The starting design was an 85-residue helical minibinder set against a bacterial sigma-70 family RNA polymerase sigma factor.

Target: MAEEIDLTELVRRHQASVWRYLRFLGCPEALADDLTQETFLKLLEHPPEQRSRSQTSAWLRTVARNHYLMALRRSSKLESVENIDELDAAWESSEGDDEGESYRLALRECLKTLAERARRAIDLQYSSEASRADIARSLGMDPEGAKTLLRRAREHLRHCIEKRLRP

Starting binder: MKNSKSLKKYLKFFILVFLLFLMNLGGDDDDRLIKKINRRRKKFGISEEESEEIYEIVSEFFRNYDPDEAELILKEFRSLLEQLE

A model of the two together, with the target as the first chain:
């Protein structure tokens, strides 16, 4: 049985934790940005087949760590992560239950920051699986207006969540 | 001829720019995104003119971002990467 992977969702769900992991290893902010992108490029090149969220997260950390180690090797700075295995163990013990929990908590708080109309549009789309036409009718606006409202609401949520996860 | 390796580097850089926008949707201003893109282009053999073209194409898509369309594009990227391997 083949399971469809939502690549956009994987990127949005995991990008902050990959970035934080690199920062935990001591990776400078600009390099962490770059290597997070490289990590998800690797995901596109070699997508995981049937993996749980914890298996996907561990795989992403392995890819990110390897990218960072190669960058340090090229700059002759490998000594800056002398105890990388100990760092990985510390990360696992401190972040073991954070598989998407930080994202869900941030989302919950950020939903509170949406204007009422935008929040209702989001609720209709996810809770009732309403079409954009149905959402537009419920909100008293045309379908293009509802599309724009949902797009801006999603942009607001993404920005709010990113600020909470990557301060 | 080795045009396929140059095309693969171009495709990878294009994908990295797309991922940058996807991760920063609604966040950084244009100047910061352009600087991040330009910092990395030489590693991929991308001229300044090429990076500006890639920026314009990708930024236009994200002006009216649609997550369903983005998913289709990412799946197309994966298929293209497989063809170039």
């Amino acid at each position: 049985m083949a399971e469809e992977i939502d690549l956009t969702e994987l990127v949005r769900r995991h990008q902050a934790s990959v970035w934080r992991y690199l920062r935990f290893l001591g990776c400078p902010e600009a390099l962490a940005d770059d290597l997070t992108q490289e990590t998800f490029l690797k995901l596109l090149e070699h997508p995981p087949e049937q993996r749980s969220r914890s298996q996907t997260s561990a795989w992403l950390r392995t890819v990110a760590r390897n990218h960072y180690l190669m960058a340090l090797r090229r700059s002759s700075k490998l000594e800056s992560v002398e105890n990388i295995d100990e760092l990985d163990a510390a990360w696992e013990s401190s972040e073991g239950d954070d598989e998407g929990e930080s994202y869900r908590l941030a989302l919950r708080e950020c939903l509170k920051t949406l204007a009422e109309r935008a929040r209702r549009a989001i609720d209709l789309q996810y809770s009732s699986e309403a079409s954009r036409a149905d959402i537009a009718r419920s909100l008293g606006m045309d379908p293009e207006g509802a599309k724009t409202l949902l797009r801006r609401a999603r942009e607001h949520l993404r920005h709010c969540i990113e600020k909470r996860l990557r301060p | 001829m080795k045009n396929s390796k140059s095309l693969k580097k171009y495709l990878k850089f294009f994908i990295l720019v797309f991922l940058l926008f996807l991760m920063n949707l609604g966040g950084d201003d244009d100047d910061r995104l352009i600087k991040k893109i330009n910092r990395r282009r030489k590693k991929f053999g991308i001229s300044e003119e090429e990076s500006e073209e890639i920026y314009e194409i990708v930024s236009e898509f994200f002006r009216n971002y649609d997550p369903d369309e983005a998913e289709l594009i990412l799946k197309e990227f994966r298929s293209l990467l497989e063809q170039l391997e």

All structures and binding effects described here came from computer prediction, not from experiment.

The binder's first helix laid I15, L16, L19, L20, L22 and M23 against a surface that included the target's V11, Q37, F40 and L41. On its second helix, K36, R39 and R40 formed salt bridges with the target's D33, D34 and E38. Its fourth helix brought E71 and L74 against the target's L7 and T8.

Each design below was built from, and compared with, the best so far, called the parent sequence. Residues belong to the binder unless identified as the target's.

## Design 1: L16S/L74S

L16 had packed against the target's Q37, E38 and L41, and L74 against its L7, T8 and L44. With serines there, predicted binding was reduced. The pose shifted, leaving S16 with a backbone hydrogen bond to the target's Q37 and S74 touching only its L7. Small polar side chains probably covered these partly nonpolar patches poorly.

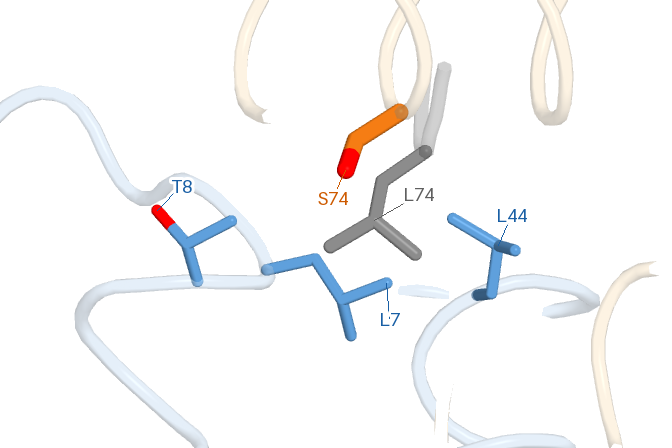
L74S beside the target's L7, T8 and L44, with the old side chain gray, the new one orange and target residues blue. Here and below, any dashes link polar atoms that lie close in one sampled model; the discussion ignores those that don't recur across predictions.

## Design 2: K12Y/L19Q/N24E/L25D

K12 had paired with the target's E45, L19 had rested on its F40 and L41, L25 had held its R158, and N24 had made little contact. The modelled interaction got much weaker, and no reliable pose emerged. Burying a polar glutamine or losing the salt bridge could each have contributed.

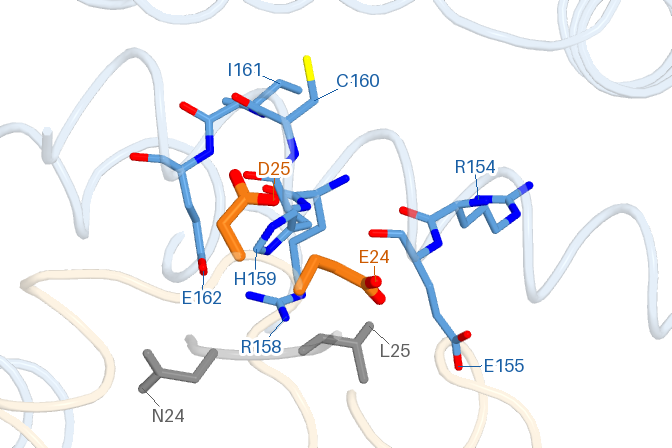
L25D and N24E overlaid on the parent's pose, near the target's R154, E155, R158 and E162.

## Design 3: K12R/L16E/F44P/Y65W

K12 and L16 had both touched the target's L41, while F44 and Y65 lay at the fringe. This design was expected to be a far weaker binder. R12 kept the salt bridge to the target's E45 and W65 reached its Y126, but E16 sat near the like charge of its E38. That repulsion, or a proline disturbing the second helix, may have outweighed the gain.

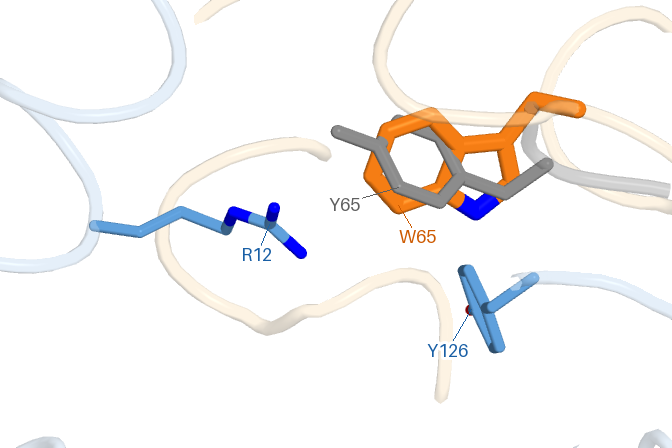
Y65W with the target's R12 and Y126, the old binder overlaid on the new pose.

## Design 4: R39H/E71A

R39 had formed a salt bridge with the target's D34. E71 had hydrogen-bonded to the target's L7 and T8, despite lying near its acidic D6. Predicted binding was sharply reduced. H39 offered the target's D34 only a hydrogen bond, and A71 kept just a backbone bond to its T8. Histidine is mostly uncharged, so the missing ion pair was a plausible cause, though alanine also gave up contacts.

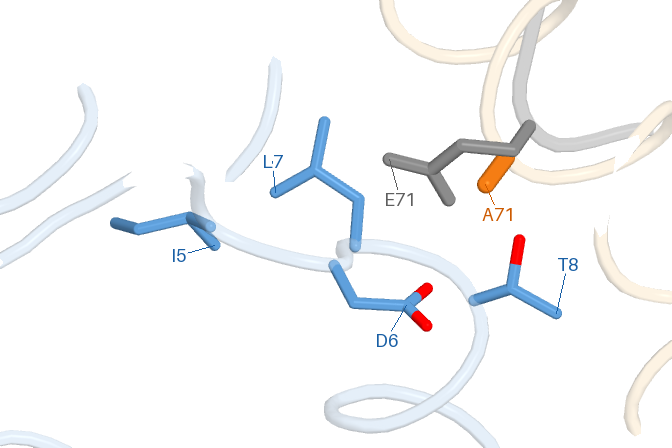
E71A beside the target's I5, D6, L7 and T8.

## Design 5: R39E/R40Q/P67N/E71R

Both arginines had paired with the target's D34, P67 had leaned on its R154, and E71 had bonded to its L7 and T8. The modelled interaction became far weaker, with no dependable placement. The second helix now presented an acid to an acidic patch, a likely mismatch.

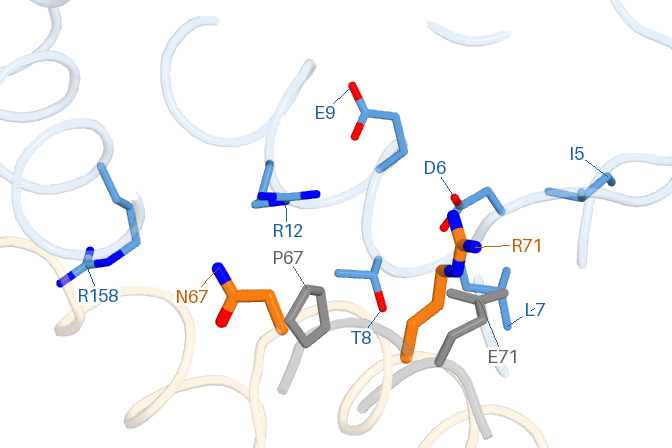
E71R and P67N overlaid on the parent's pose, near the target's D6, L7, T8, R12 and R158.

## Design 6: R39E/R63P

R39 had bridged to the target's D34, whereas R63 only grazed its R151. A much weaker binder was expected, and the pose was uncertain. Charge reversal at position 39 was again a suspect, although proline could also have distorted the third helix.

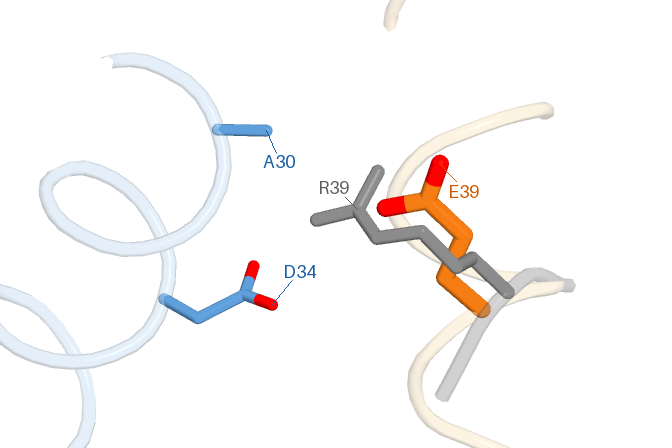
R39E overlaid on the parent's pose, beside the target's A30 and D34.

## Design 7: L25M/P67A

L25, in a loop, had contacted the target's R158, and P67 its R154. Predicted binding was reduced. M25 settled against the target's R12 instead, and A67 just brushed its T8. These peripheral changes did not clearly explain the decline.

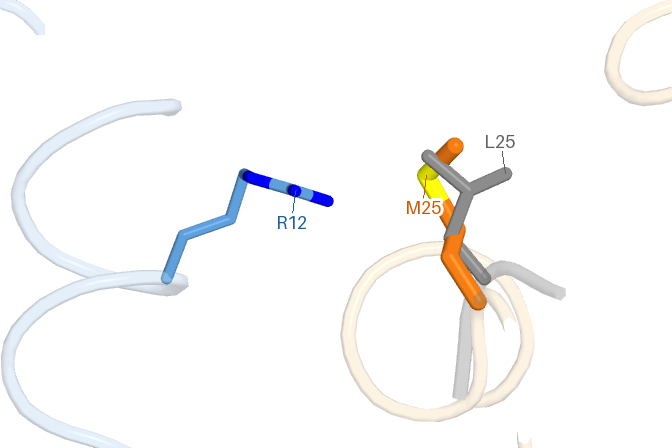
L25M beside the target's R12, the old binder overlaid on the new pose.

## Design 8: L19G/R39Y/Y65T/L74H

L19 had covered the target's F40 and L41, L74 its L7, T8 and L44, and R39 had paired with its D34; Y65 was marginal. The modelled interaction got much weaker, leaving no trustworthy pose. Nonpolar packing and a positive charge were probably lost together, and glycine tends to loosen helices.

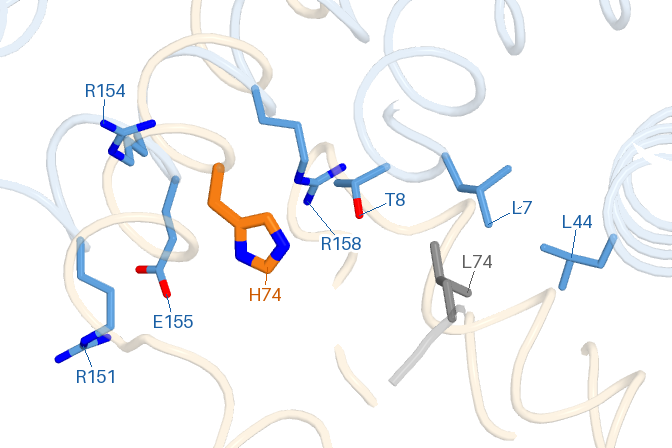
L74H overlaid on the parent's pose, with target residues including L7, T8 and L44.

## Design 9: L20I/K43R

L20 had packed against the target's Q37, and K43 had no lasting contact. Predicted binding was improved, and this design became the parent sequence. I20 still touched the target's Q37, while R43 approached its similarly charged R74, hardly an obvious benefit. Elsewhere, L19 gained the target's L44 and R39 its A30, while L16 lost its E38 and L41. A subtle reseating may have helped, but neither swap could be credited alone.

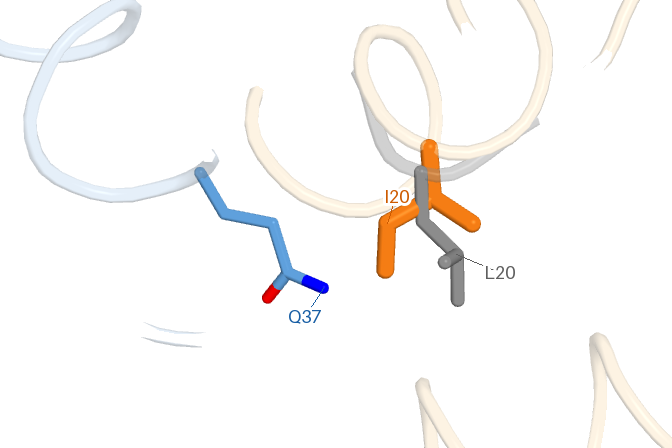
L20I against the target's Q37.

## Design 10: L16F/L19F/K36R/R78K

In the new parent sequence, L16 touched the target's Q37, L19 its V11, F40, L41 and L44, and R78 its P47; K36 made only glancing contact. This design was expected to be a much weaker binder, and it found no convincing pose. The aromatic rings may have been too bulky for spaces that fitted leucine.

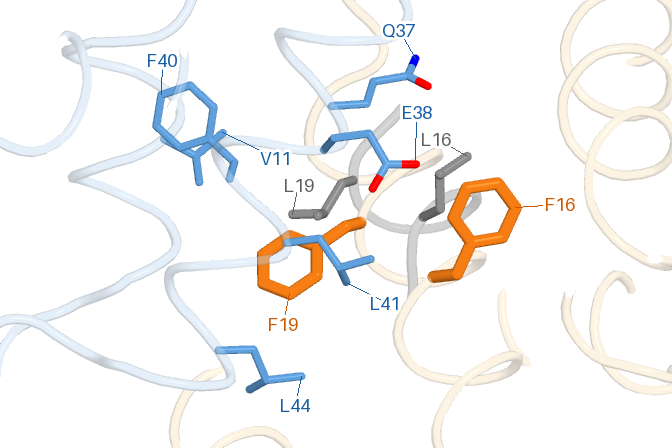
L19F and L16F near the target's V11, Q37, E38, F40, L41 and L44.

## Design 11: M23Q/P67L/E71W/L74N

M23 had nestled among the target's V11, Q15, T36 and F40. E71 and L74 had met the target's L7 and T8, and P67 now only skimmed its T8. Predicted binding was greatly reduced, with no settled pose. Polar amides at positions 23 and 74 probably suited the nonpolar contacts poorly, and tryptophan may have added crowding.

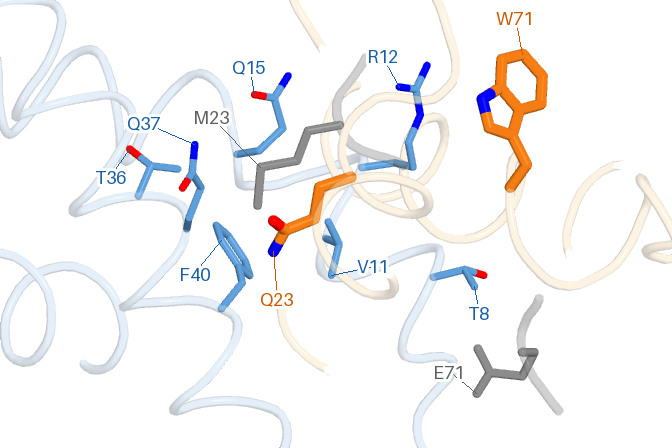
E71W and M23Q overlaid on the parent's pose, near the target's T8, V11, Q15, T36 and F40.

## Design 12: K36F/R39K

K36 had grazed the target's D33 and Q37, while R39 now bridged its D33 and D34. The modelled interaction weakened severely, and the binder could not be placed reliably. Lysine preserved the charge at 39, so arginine's reach and broad hydrogen-bonding group may have mattered. Alternatively, phenylalanine may have been a poor neighbor for the acidic patch.

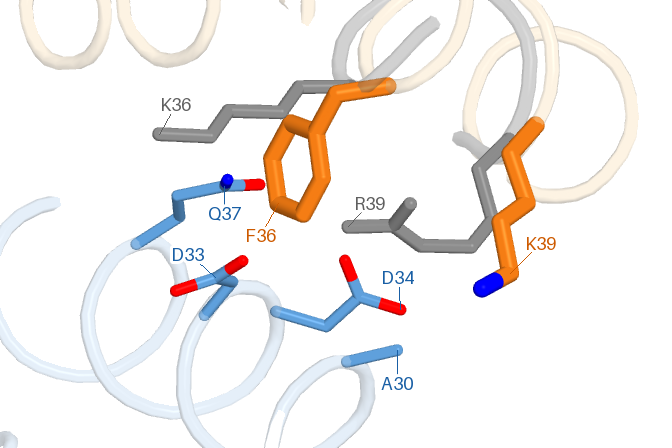
K36F and R39K overlaid on the parent's pose, beside the target's A30, D33, D34 and Q37.

## Design 13: L16F/L25E/F44W/P67A

L16 had rested on the target's Q37 and L25 on its R12, with F44 and P67 scarcely engaged. The result was expected to be a far weaker binder, and its pose was unresolved. L16F was shared with design 10, making crowding at that position a reasonable but unproven explanation.

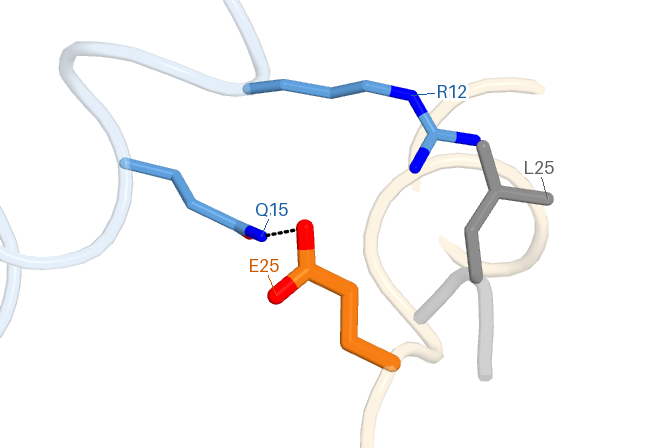
L25E near the target's R12 and Q15.

## Design 14: K36Q/R40K/F44Y/E71N

K36 and F44 had made only faint contact, R40 had paired with the target's E38, and E71 had bonded to its L7 and T8 near its D6. The modelled interaction got stronger, making this the parent sequence. Q36 hydrogen-bonded to the target's Q37, Y44 did so to its E38, and K40 kept the salt bridge. N71 retained a hydrogen bond to the backbone of the target's L7 without repelling its D6. Added polar bonds and relieved repulsion probably helped, in unknown shares.

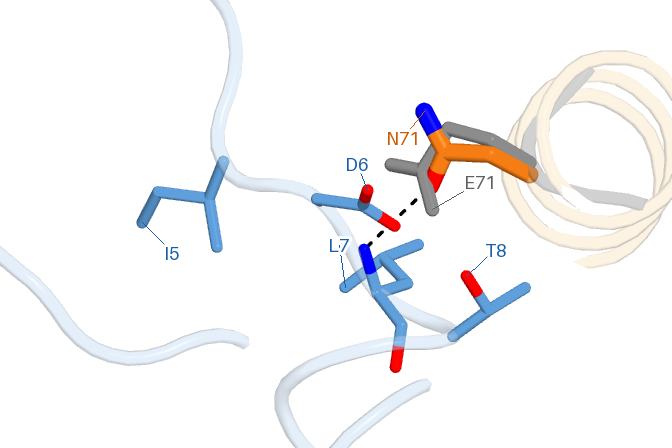
E71N beside the target's I5, D6, L7 and T8, the old binder overlaid on the new pose.

## Design 15: L25Y/R43E

L25 had packed against the target's R12, and R43 had sat near its R74. Predicted binding was essentially unchanged, so the parent sequence stayed. Y25 made only slight contact, and E43 traded one like-charged neighbor for another, the target's E38. Both positions may have been tolerant, or the effects may have cancelled.

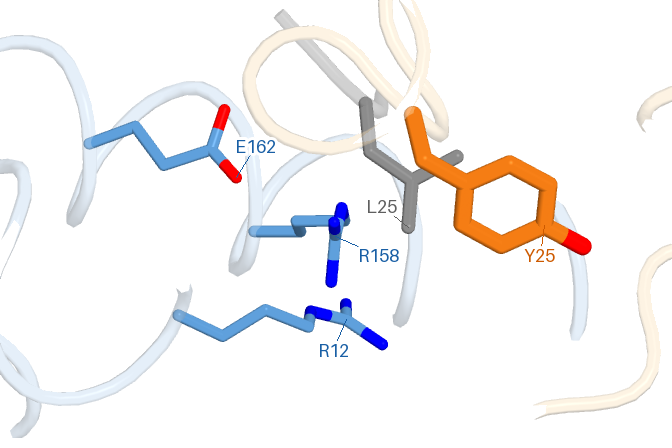
L25Y with the target's R12, R158 and E162.

## The resulting binder

Design 14 was the best overall, carrying L20I/K36Q/R40K/K43R/F44Y/E71N. Its interface was modelled with confidence, and its predicted binding was improved over the start.

Final binder: MKNSKSLKKYLKFFILVFLIFLMNLGGDDDDRLIKQINRKRKRYGISEEESEEIYEIVSEFFRNYDPDEANLILKEFRSLLEQLE

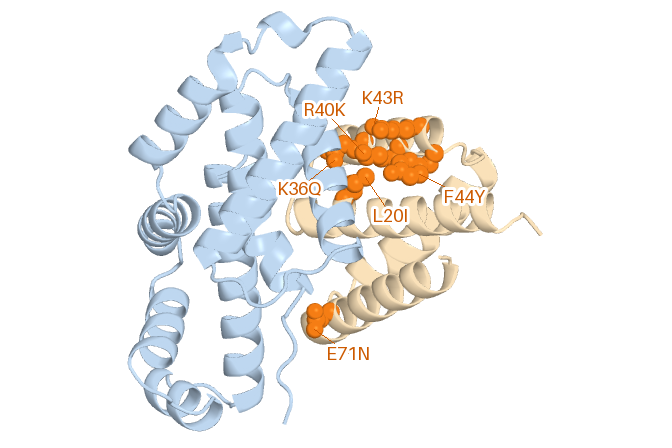
The final complex, with the target pale blue, the binder pale orange and side chains that differ from the start as orange spheres.

The predictions favored flexible nonpolar side chains at the center: L16, L19 and M23 against the target's V11, Q37, F40 and L41, and L74 against its L7 and T8. Beside the target's acidic D33, D34 and E38, they favored arginine at 39 and a positive charge at 40; every design that replaced R39 fared far worse. The best design also placed neutral hydrogen-bonding groups at 36, 44 and 71, and kept K12 paired with the target's E45.

Since swaps always came in groups, the cautions remained inferences. The predictions disfavored polar or aromatic replacements for the central leucines, acids facing the target's acidic patch, and prolines or glycines introduced into helices.